# A nanobody against a PilZ domain surface

The surface covered in this work was a patch of strands and neighboring loops on a PilZ domain-containing protein from a Gammaproteobacteria bacterium. The binder was a 118-residue nanobody. Nothing was measured in a lab: every structure and every effect came from computation.

Target sequence: MQMSATENSTQEMRGHSRVEVSEVIRVINRQTGMELGRLVNISDEGFMLLGSQPVSEDNILQLSLEFESGENNTSPIQIGVESLWCHSSNDQTQYWSGFYIIDISDEDLERVRHLTG

Starting nanobody: QVQLQESGGGLVQPGGSLRLSCAASGSINSDYIVGWYRQVPGKERELVATIIGNDLTEFADSARGRFTISRGNAKNTVYLQMNNLKPEDTAVYYCWSLNTLRGGEETWGQGTQVTVSS

Here is the predicted structure of the unmutated complex.
Amino acid sequence: MQMSATENSTQEMRGHSRVEVSEVIRVINRQTGMELGRLVNISDEGFMLLGSQPVSEDNILQLSLEFESGENNTSPIQIGVESLWCHSSNDQTQYWSGFYIIDISDEDLERVRHLTG
Amino acid sequence: QVQLQESGGGLVQPGGSLRLSCAASGSINSDYIVGWYRQVPGKERELVATIIGNDLTEFADSARGRFTISRGNAKNTVYLQMNNLKPEDTAVYYCWSLNTLRGGEETWGQGTQVTVSS
């Protein structure tokens, strides 16, 4: 695990609070092709999705955020993540899952930040 | 961690409306999923509606088009507006929340009875 553990005692207001996503964006596992769910909220550090299948916790996954828009700029955003938690509804028809973003290109990070604006 | 209190249940005739309220003991911001479940005796609880933030909502098929879910201005309260109520909507309605920051920790209210009968 590569780490640059730079201390920073200064607390600062980050502009990366999670923000609701206004369009339908599907979250796909790039290795399996399986759709995990749709994007619910996102920041430049993490996101949450809603799906119909459970997601195992504490895994490293390579995911693709795929836009349903049929118009412009439909290229996927590619991200590496760690799965943090998964919660099922009592009737087990819905699953919420939270993820931490650990690998993303600068170009795609800017696209994520545009989604939060 | 937060505590939830429901109100607004009662007896109503078919075709009528009710508005359920869920008051949280603290601020419920975009890091919480909040929603409503209902339970008919002898059956499992079923999800009715959820809201994240101010307007990201989901509904069960049985509720879609008749119910709406919204958040109050102070971010402590979530409402379930139920219109065109039917006898099959009779159930105990529970407010529910999931704290996404605390590993998906969930909290339930005590429930409020909704009875739709002529």
């Amino acid at each position: 695990m590569q780490m640059s553990a730079t201390e920073n005692s200064t607390q600062e207001m980050r502009g990366h609070s999670r923000v609701e996503v206004s369009e339908v964006i599907r979250v796909i596992n790039r290795q399996t092709g399986m759709e995990l769910g749709r994007l619910v909220n996102i920041s430049d550090e993490g996101f949450m999705l809603l799906g119909s299948q459970p997601v195992s916790e504490d895994n490293i996954l390579q995911l693709s955020l795929e836009f349903e828009s049929g118009e412009n700029n439909t290229s996927p955003i590619q991200i590496g993540v760690e799965s943090l938690w998964c919660h099922s509804s009592n009737d087990q028809t819905q699953y919420w899952s939270g993820f931490y973003i650990i690998d993303i290109s600068d170009e795609d990070l800017e696209r994520v930040r545009h989604l939060t604006g | 961690q937060v505590q939830l209190q429901e109100s607004g249940g009662g007896l109503v005739q078919p075709g009528g409306s009710l508005r359920l309220s869920c008051a949280a003991s603290g601020s419920i911001n975009s890091d919480y999923i909040v929603g409503w479940y209902r339970q008919v005796p002898g059956k499992e609880r079923e999800l009715v509606a959820t809201i994240i933030g101010n307007d990201l909502t989901e509904f069960a098929d049985s509720a879609r088009g008749r119910f709406t879910i919204s958040r109050g201005n102070a971010k402590n309260t979530v409402y379930l507006q139920m219109n065109n109520l039917k006898p099959e909507d009779t159930a105990v309605y529970y407010c529910w929340s999931l704290n996404t920051l605390r590993g998906g920790e969930e909290t339930w209210g005590q429930g409020t009875q909704v009875t739709v009968s002529s």

Numbering is sequential along each chain and follows no antibody scheme. Mutations are always in the binder, and each design was compared with the template, the best sequence up to that point.

## The three CDR loops

The starting template could not be placed reliably on the target, so its residues had no known partners. The first design combined I52T in CDR2 with L98I in CDR3, which tended to worsen predicted binding. Its placement was also uncertain.

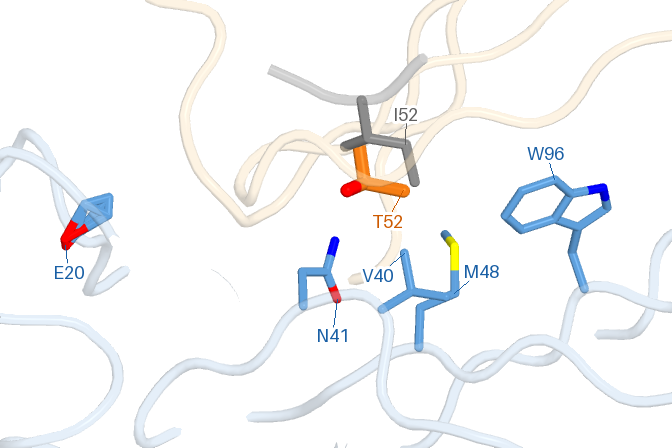
I52T near target V40, N41 and M48, with the old side chain gray, the new one orange and target residues blue. Dashes in these pictures mark polar contacts in a single prediction; the description keeps to bonds found in a majority of the models.

W96L, L98T and G103L all changed CDR3. Per the model, they probably impaired recognition of the target. An aromatic ring and a flexible glycine were gone, but no dependable complex showed whether either mattered.

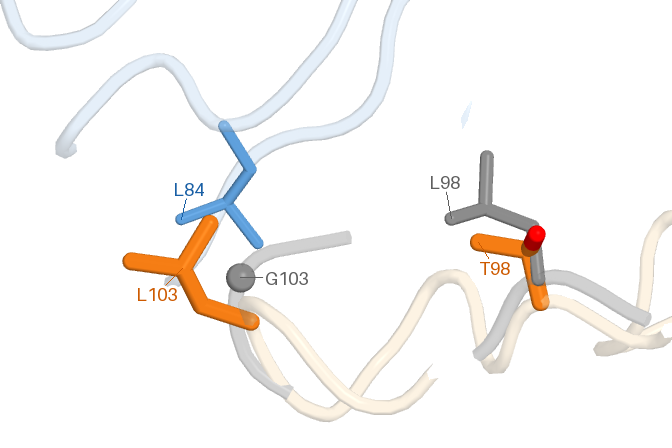
L98T and G103L with target L84, the old binder overlaid on the new pose.

Incorporating I33D in CDR1, with L98I and G103T in CDR3, reduced predicted affinity. Aspartate put a charge in a hydrophobic position, though the binding mode remained unresolved.

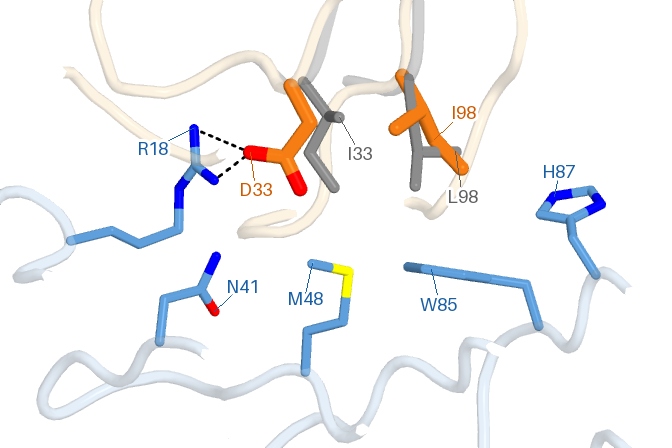
L98I and I33D near target M48, W85 and H87, the old binder overlaid on the new pose.

D55E and E58K lengthened one CDR2 acid and reversed the charge of another. The model suggested that they left affinity lower than before, again without trustworthy contacts.

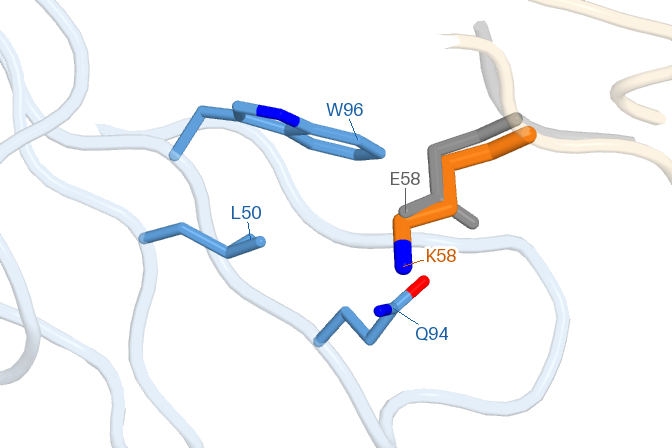
E58K near target L50, Q94 and W96, the old binder overlaid on the new pose.

D55G and E58I removed both acids. In this variant, predicted recognition was poorer than in the template, and the docking stayed ambiguous.

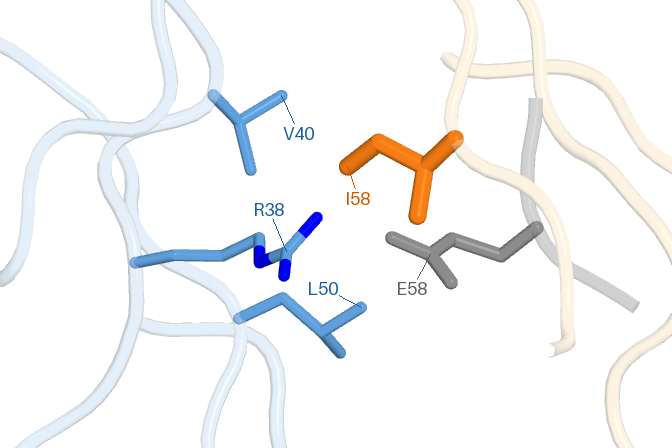
E58I near target R38, V40 and L50.

S30A in CDR1 came with I52N and G53A in CDR2. In the model, these presumably made the binder inferior to the template. No settled structure explained why.

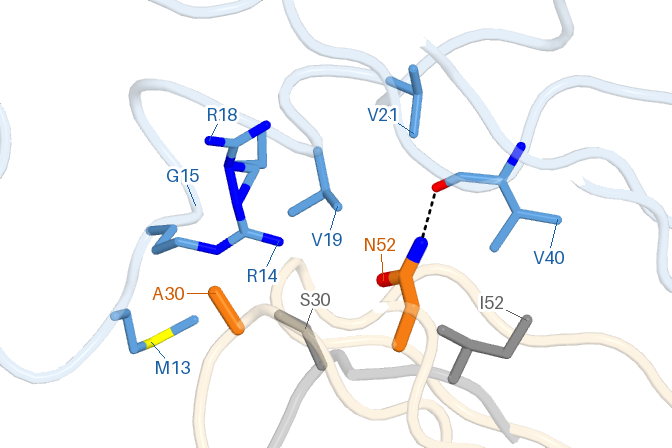
S30A and I52N near target R18, V19 and V40.

Next came I33V in CDR1 and T100N in CDR3, which tended to weaken computed binding. The nanobody's position was still undefined, and the starting sequence remained the template.

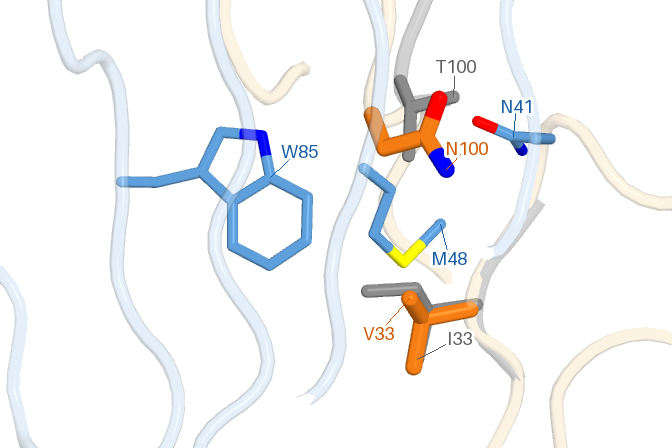
T100N and I33V near target N41, M48 and W85, the old binder overlaid on the new pose.

S30A, N54S and G104D changed one position in each CDR. Per the model, they probably enhanced recognition greatly, and this design became the template. The complex was now well defined, with binder S54 making backbone and side-chain hydrogen bonds to target E20. Binder A30 and D104 had no consistent partners. A short hydroxyl side chain plausibly suited the acidic loop, but serine's contribution was not isolated.

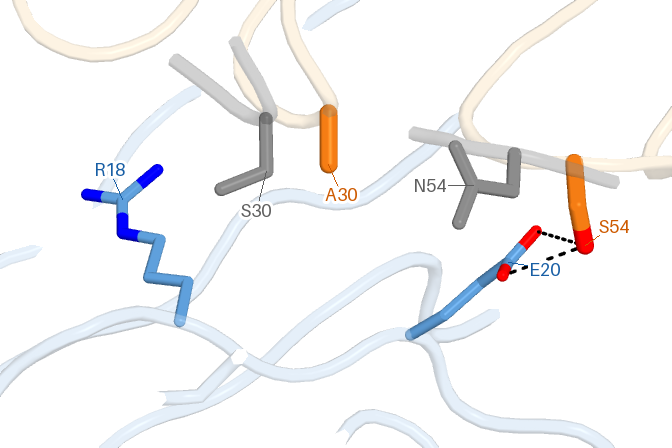
S30A and N54S near target R18 and E20.

## The edge around target R18, W85 and H87

L101R, G103R and E106T altered CDR3. Binder L101 had grazed target R18 and W85, G103 had brushed target W85 and H87, and E106 had leaned on and hydrogen-bonded to target H87. Incorporating the three sharply reduced predicted affinity, and the complex lost its definition. Arginine may have been too bulky for the glycine's place, or the added positive charge unwelcome near target R18.

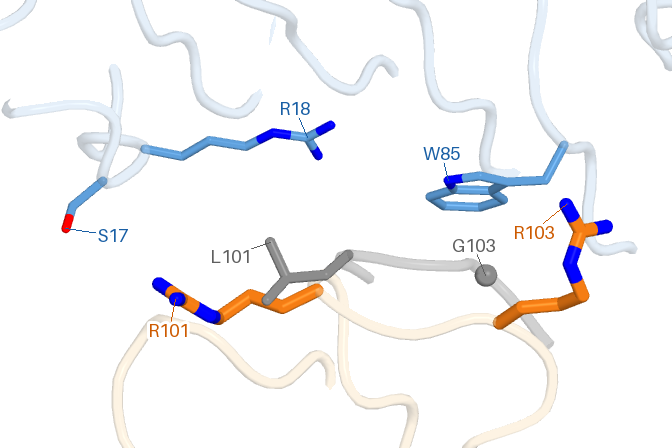
L101R and G103R near target R18 and W85, the variant overlaid on the template's pose.

The next design carried S54E, T100S and R102G. Binder S54 had bonded to target E20, T100 had rested against target M48 and W85 with a backbone hydrogen bond to the latter, and R102 had skimmed target W85. The model suggested that affinity ended far lower than before, with no reliable placement. Glutamate beside target E20 could have replaced a hydrogen bond with repulsion.

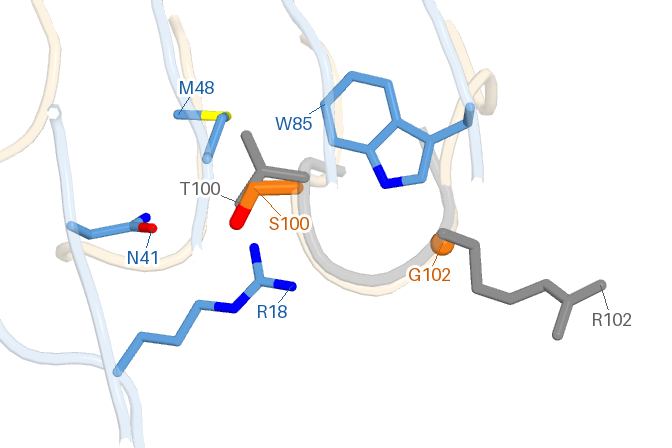
T100S and R102G near target R18, M48 and W85, the variant overlaid on the template's pose.

T100S was then paired with D104G, trimming the threonine against target M48 and W85 and removing an aspartate with no regular partner. Predicted recognition was much poorer than in the template, and the binding mode dissolved. Losing a methyl group while loosening the loop may have been too much in this background, but the contacts did not establish that.

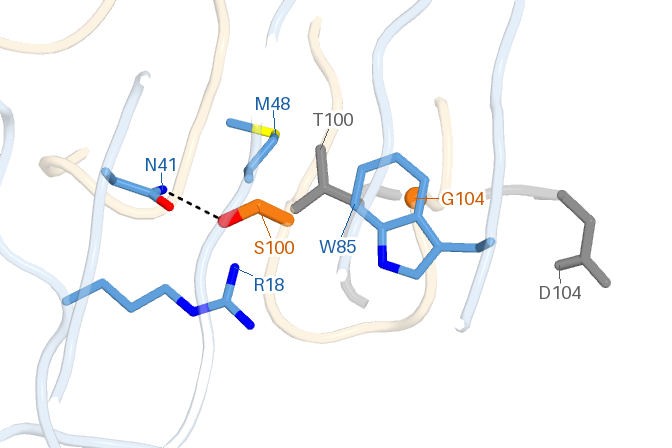
T100S and D104G near target N41, M48 and W85.

D31W, L98Y and R102I replaced light contacts from binder D31 to target R18 and from R102 to target W85, along with L98's packing against target H87. In the model, they presumably made the binder far inferior to the template. No credible complex emerged, perhaps because the new aromatic rings crowded the interface.

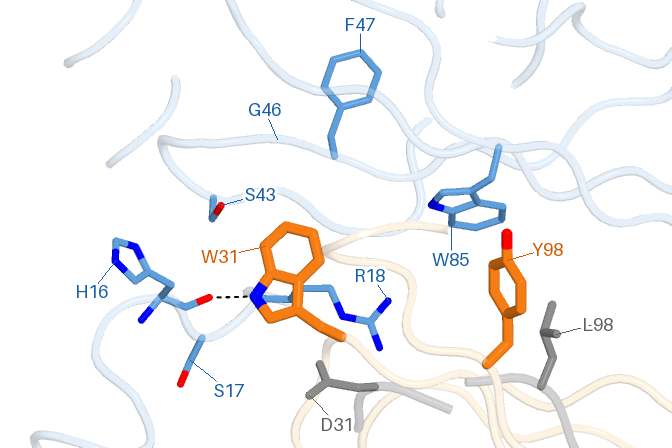
D31W and L98Y near target H16, R18 and W85.

## The central strands and the E20 loop

L56V shortened a CDR2 leucine lying against target V40, while L101R replaced the leucine at the fringe of target R18 and W85. The pair tended to improve predicted binding and was carried forward. Binder V56 kept target V40 and added target E20, V21 and S22. Binder R101 lay against target M13 and hydrogen-bonded to the backbone of target M13 and H16.

Elsewhere, binder A30 met target V19 and E20, and binder L47 met target W96, although binder D55 lost a backbone bond to target E20. Valine may have let CDR2 sit closer while arginine reached outlying backbone. L101R's earlier appearance in a poorer design evidently did not rule it out.

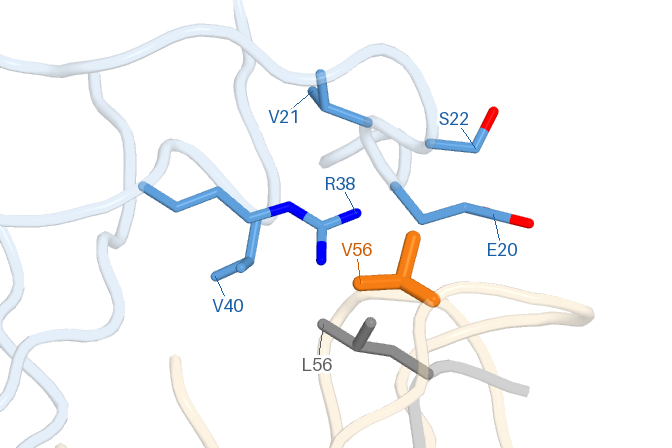
L56V near target E20, V21, S22 and V40.

I33V, D55N and T100S followed. Binder I33 had sat against target M48 and W96, and D55 had been close to the like charge of target E20. Binder T100 had contacted target M48 and W85, with hydrogen bonds to target N41 and W85. Per the model, the mutations probably enhanced recognition, giving a new template.

Binder V33 kept both hydrophobic partners, and N55 made backbone and side-chain hydrogen bonds to target E20, while S54 gave up its side-chain bond there. Binder S100 retained its hydrogen bonds and added a backbone bond to target R18, and binder L98 gained target W85 and W96. Relief of charge repulsion was a plausible cause. I33V and T100S had both appeared in poorer designs, so neither could be called favorable alone.

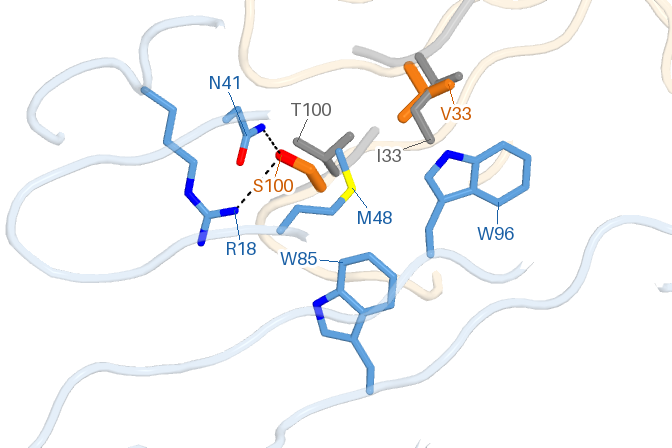
T100S and I33V near target R18, N41, M48, W85 and W96.

Another design combined D31S, I52V, D104G and E106T. Binder D31 had hydrogen-bonded to the backbone of target R18, I52 had pressed against target V40, D104 had lacked a lasting partner, and E106 had bonded to target H87. Incorporating all four boosted predicted affinity, and they were kept.

Binder S31 and T106 now rested against target R18 and H87, respectively. Binder V52 lightly met target E20, V40 and N41, and G104 brushed target W85 and H87. Binder N55 traded its bonds to target E20 for one to target S22, and S100 regained packing against target W85. Smaller, uncharged side chains may have fitted more closely, though the contacts alone did not explain the gain. D104G and E106T, like T100S, apparently depended on their context.

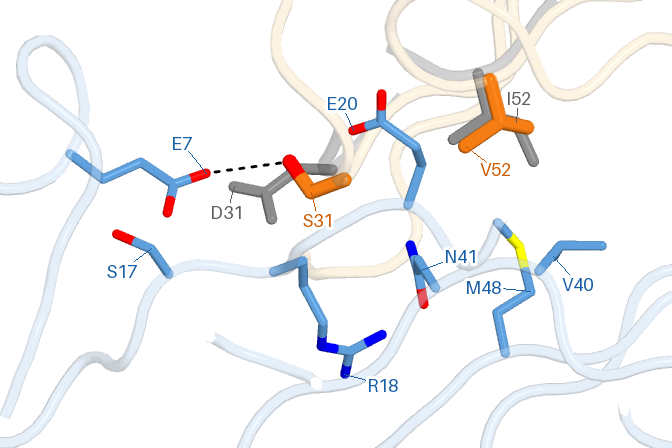
D31S and I52V near target R18, E20, V40 and N41.

V33F, E58D and G103E changed binder residues that had lain against target M48 and W96, against target L50, and just beside target W85, respectively. The model suggested that they left affinity far lower than before, and the pose became unreliable. Phenylalanine may have overfilled a space that accepted valine or isoleucine, and glutamate may have crowded the CDR3 turn.

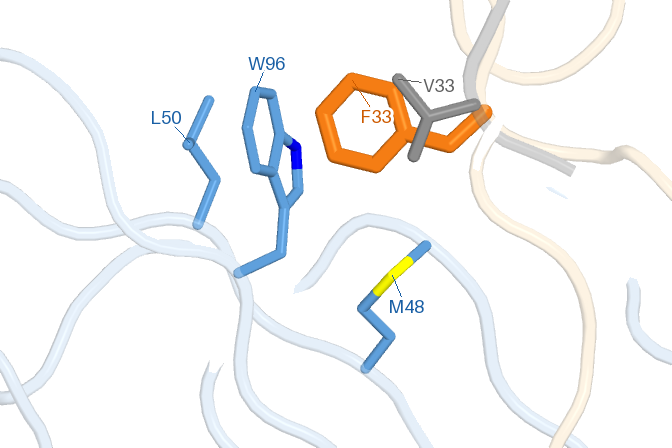
V33F near target M48, L50 and W96, the variant overlaid on the template's pose.

S31A, V52A and E58L replaced the serine against target R18, the valine near target E20, V40 and N41, and the glutamate against target L50. In this variant, predicted recognition was much poorer than in the template. Binder A31 kept its partner, A52 lost target N41, and L58 moved to target Q94 and W96. Framework Y37 lost its contacts with target S89 and N90, although binder L47 gained a backbone bond to target N90. The mutations may have tilted the framework away from its earlier seat.

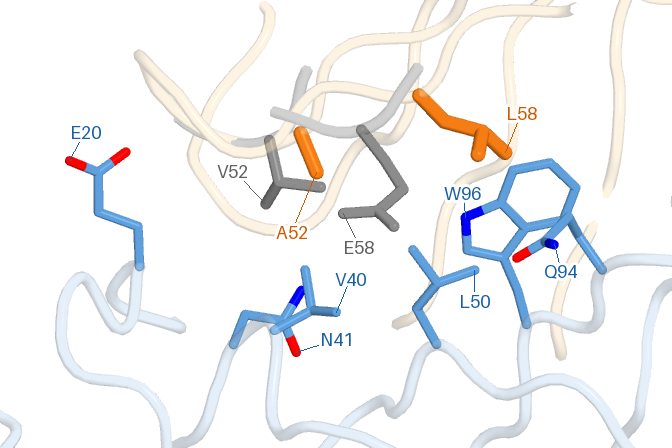
E58L and V52A near target V40, L50, Q94 and W96.

## What this surface asks of a binder

The best design was the template produced by D31S, I52V, D104G and E106T. Its modelled interface was confident, and its predicted binding far exceeded that of the start.

Final nanobody: QVQLQESGGGLVQPGGSLRLSCAASGSINASYVVGWYRQVPGKERELVATIVGSNVTEFADSARGRFTISRGNAKNTVYLQMNNLKPEDTAVYYCWSLNSRRGGETTWGQGTQVTVSS

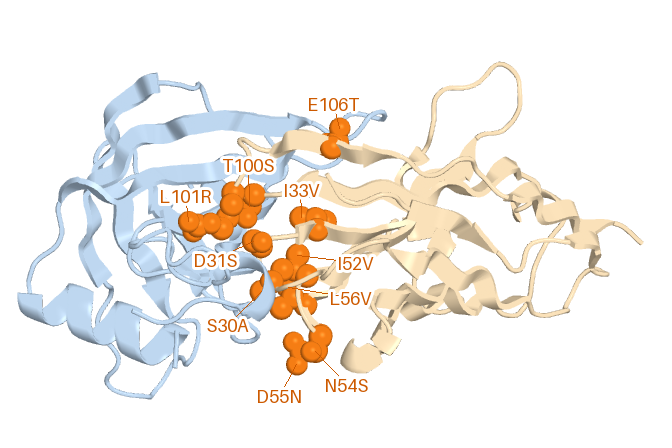
The whole final complex, with the target pale blue, the binder pale orange and side chains that differ from the start as orange spheres.

The predictions favored modest hydrophobic side chains over the target's strands: binder V33 against target M48 and W96, V56 against target V40, and L98 against target W85, H87 and W96. Binder T50 and W96 also covered target W96. Framework Y37, E44, L47 and W108 held the target loop from S89 to Q94, and binder E58 lay against target L50.

Along the target's R18 to S22 loop, they favored small, uncharged residues: binder A30 and S31 for close packing, and S54 and N55 for hydrogen bonds. Binder S100 linked target R18 and N41, R101 reached the backbone of target H16 despite the nearby positive charge of target R18, and T106 met target H87.

The predictions argued against acids at binder 54 and 55, aromatic rings at 31, 33 and 98, and replacing G103 or E58. Since every design changed several positions, these preferences remain inferences about combinations.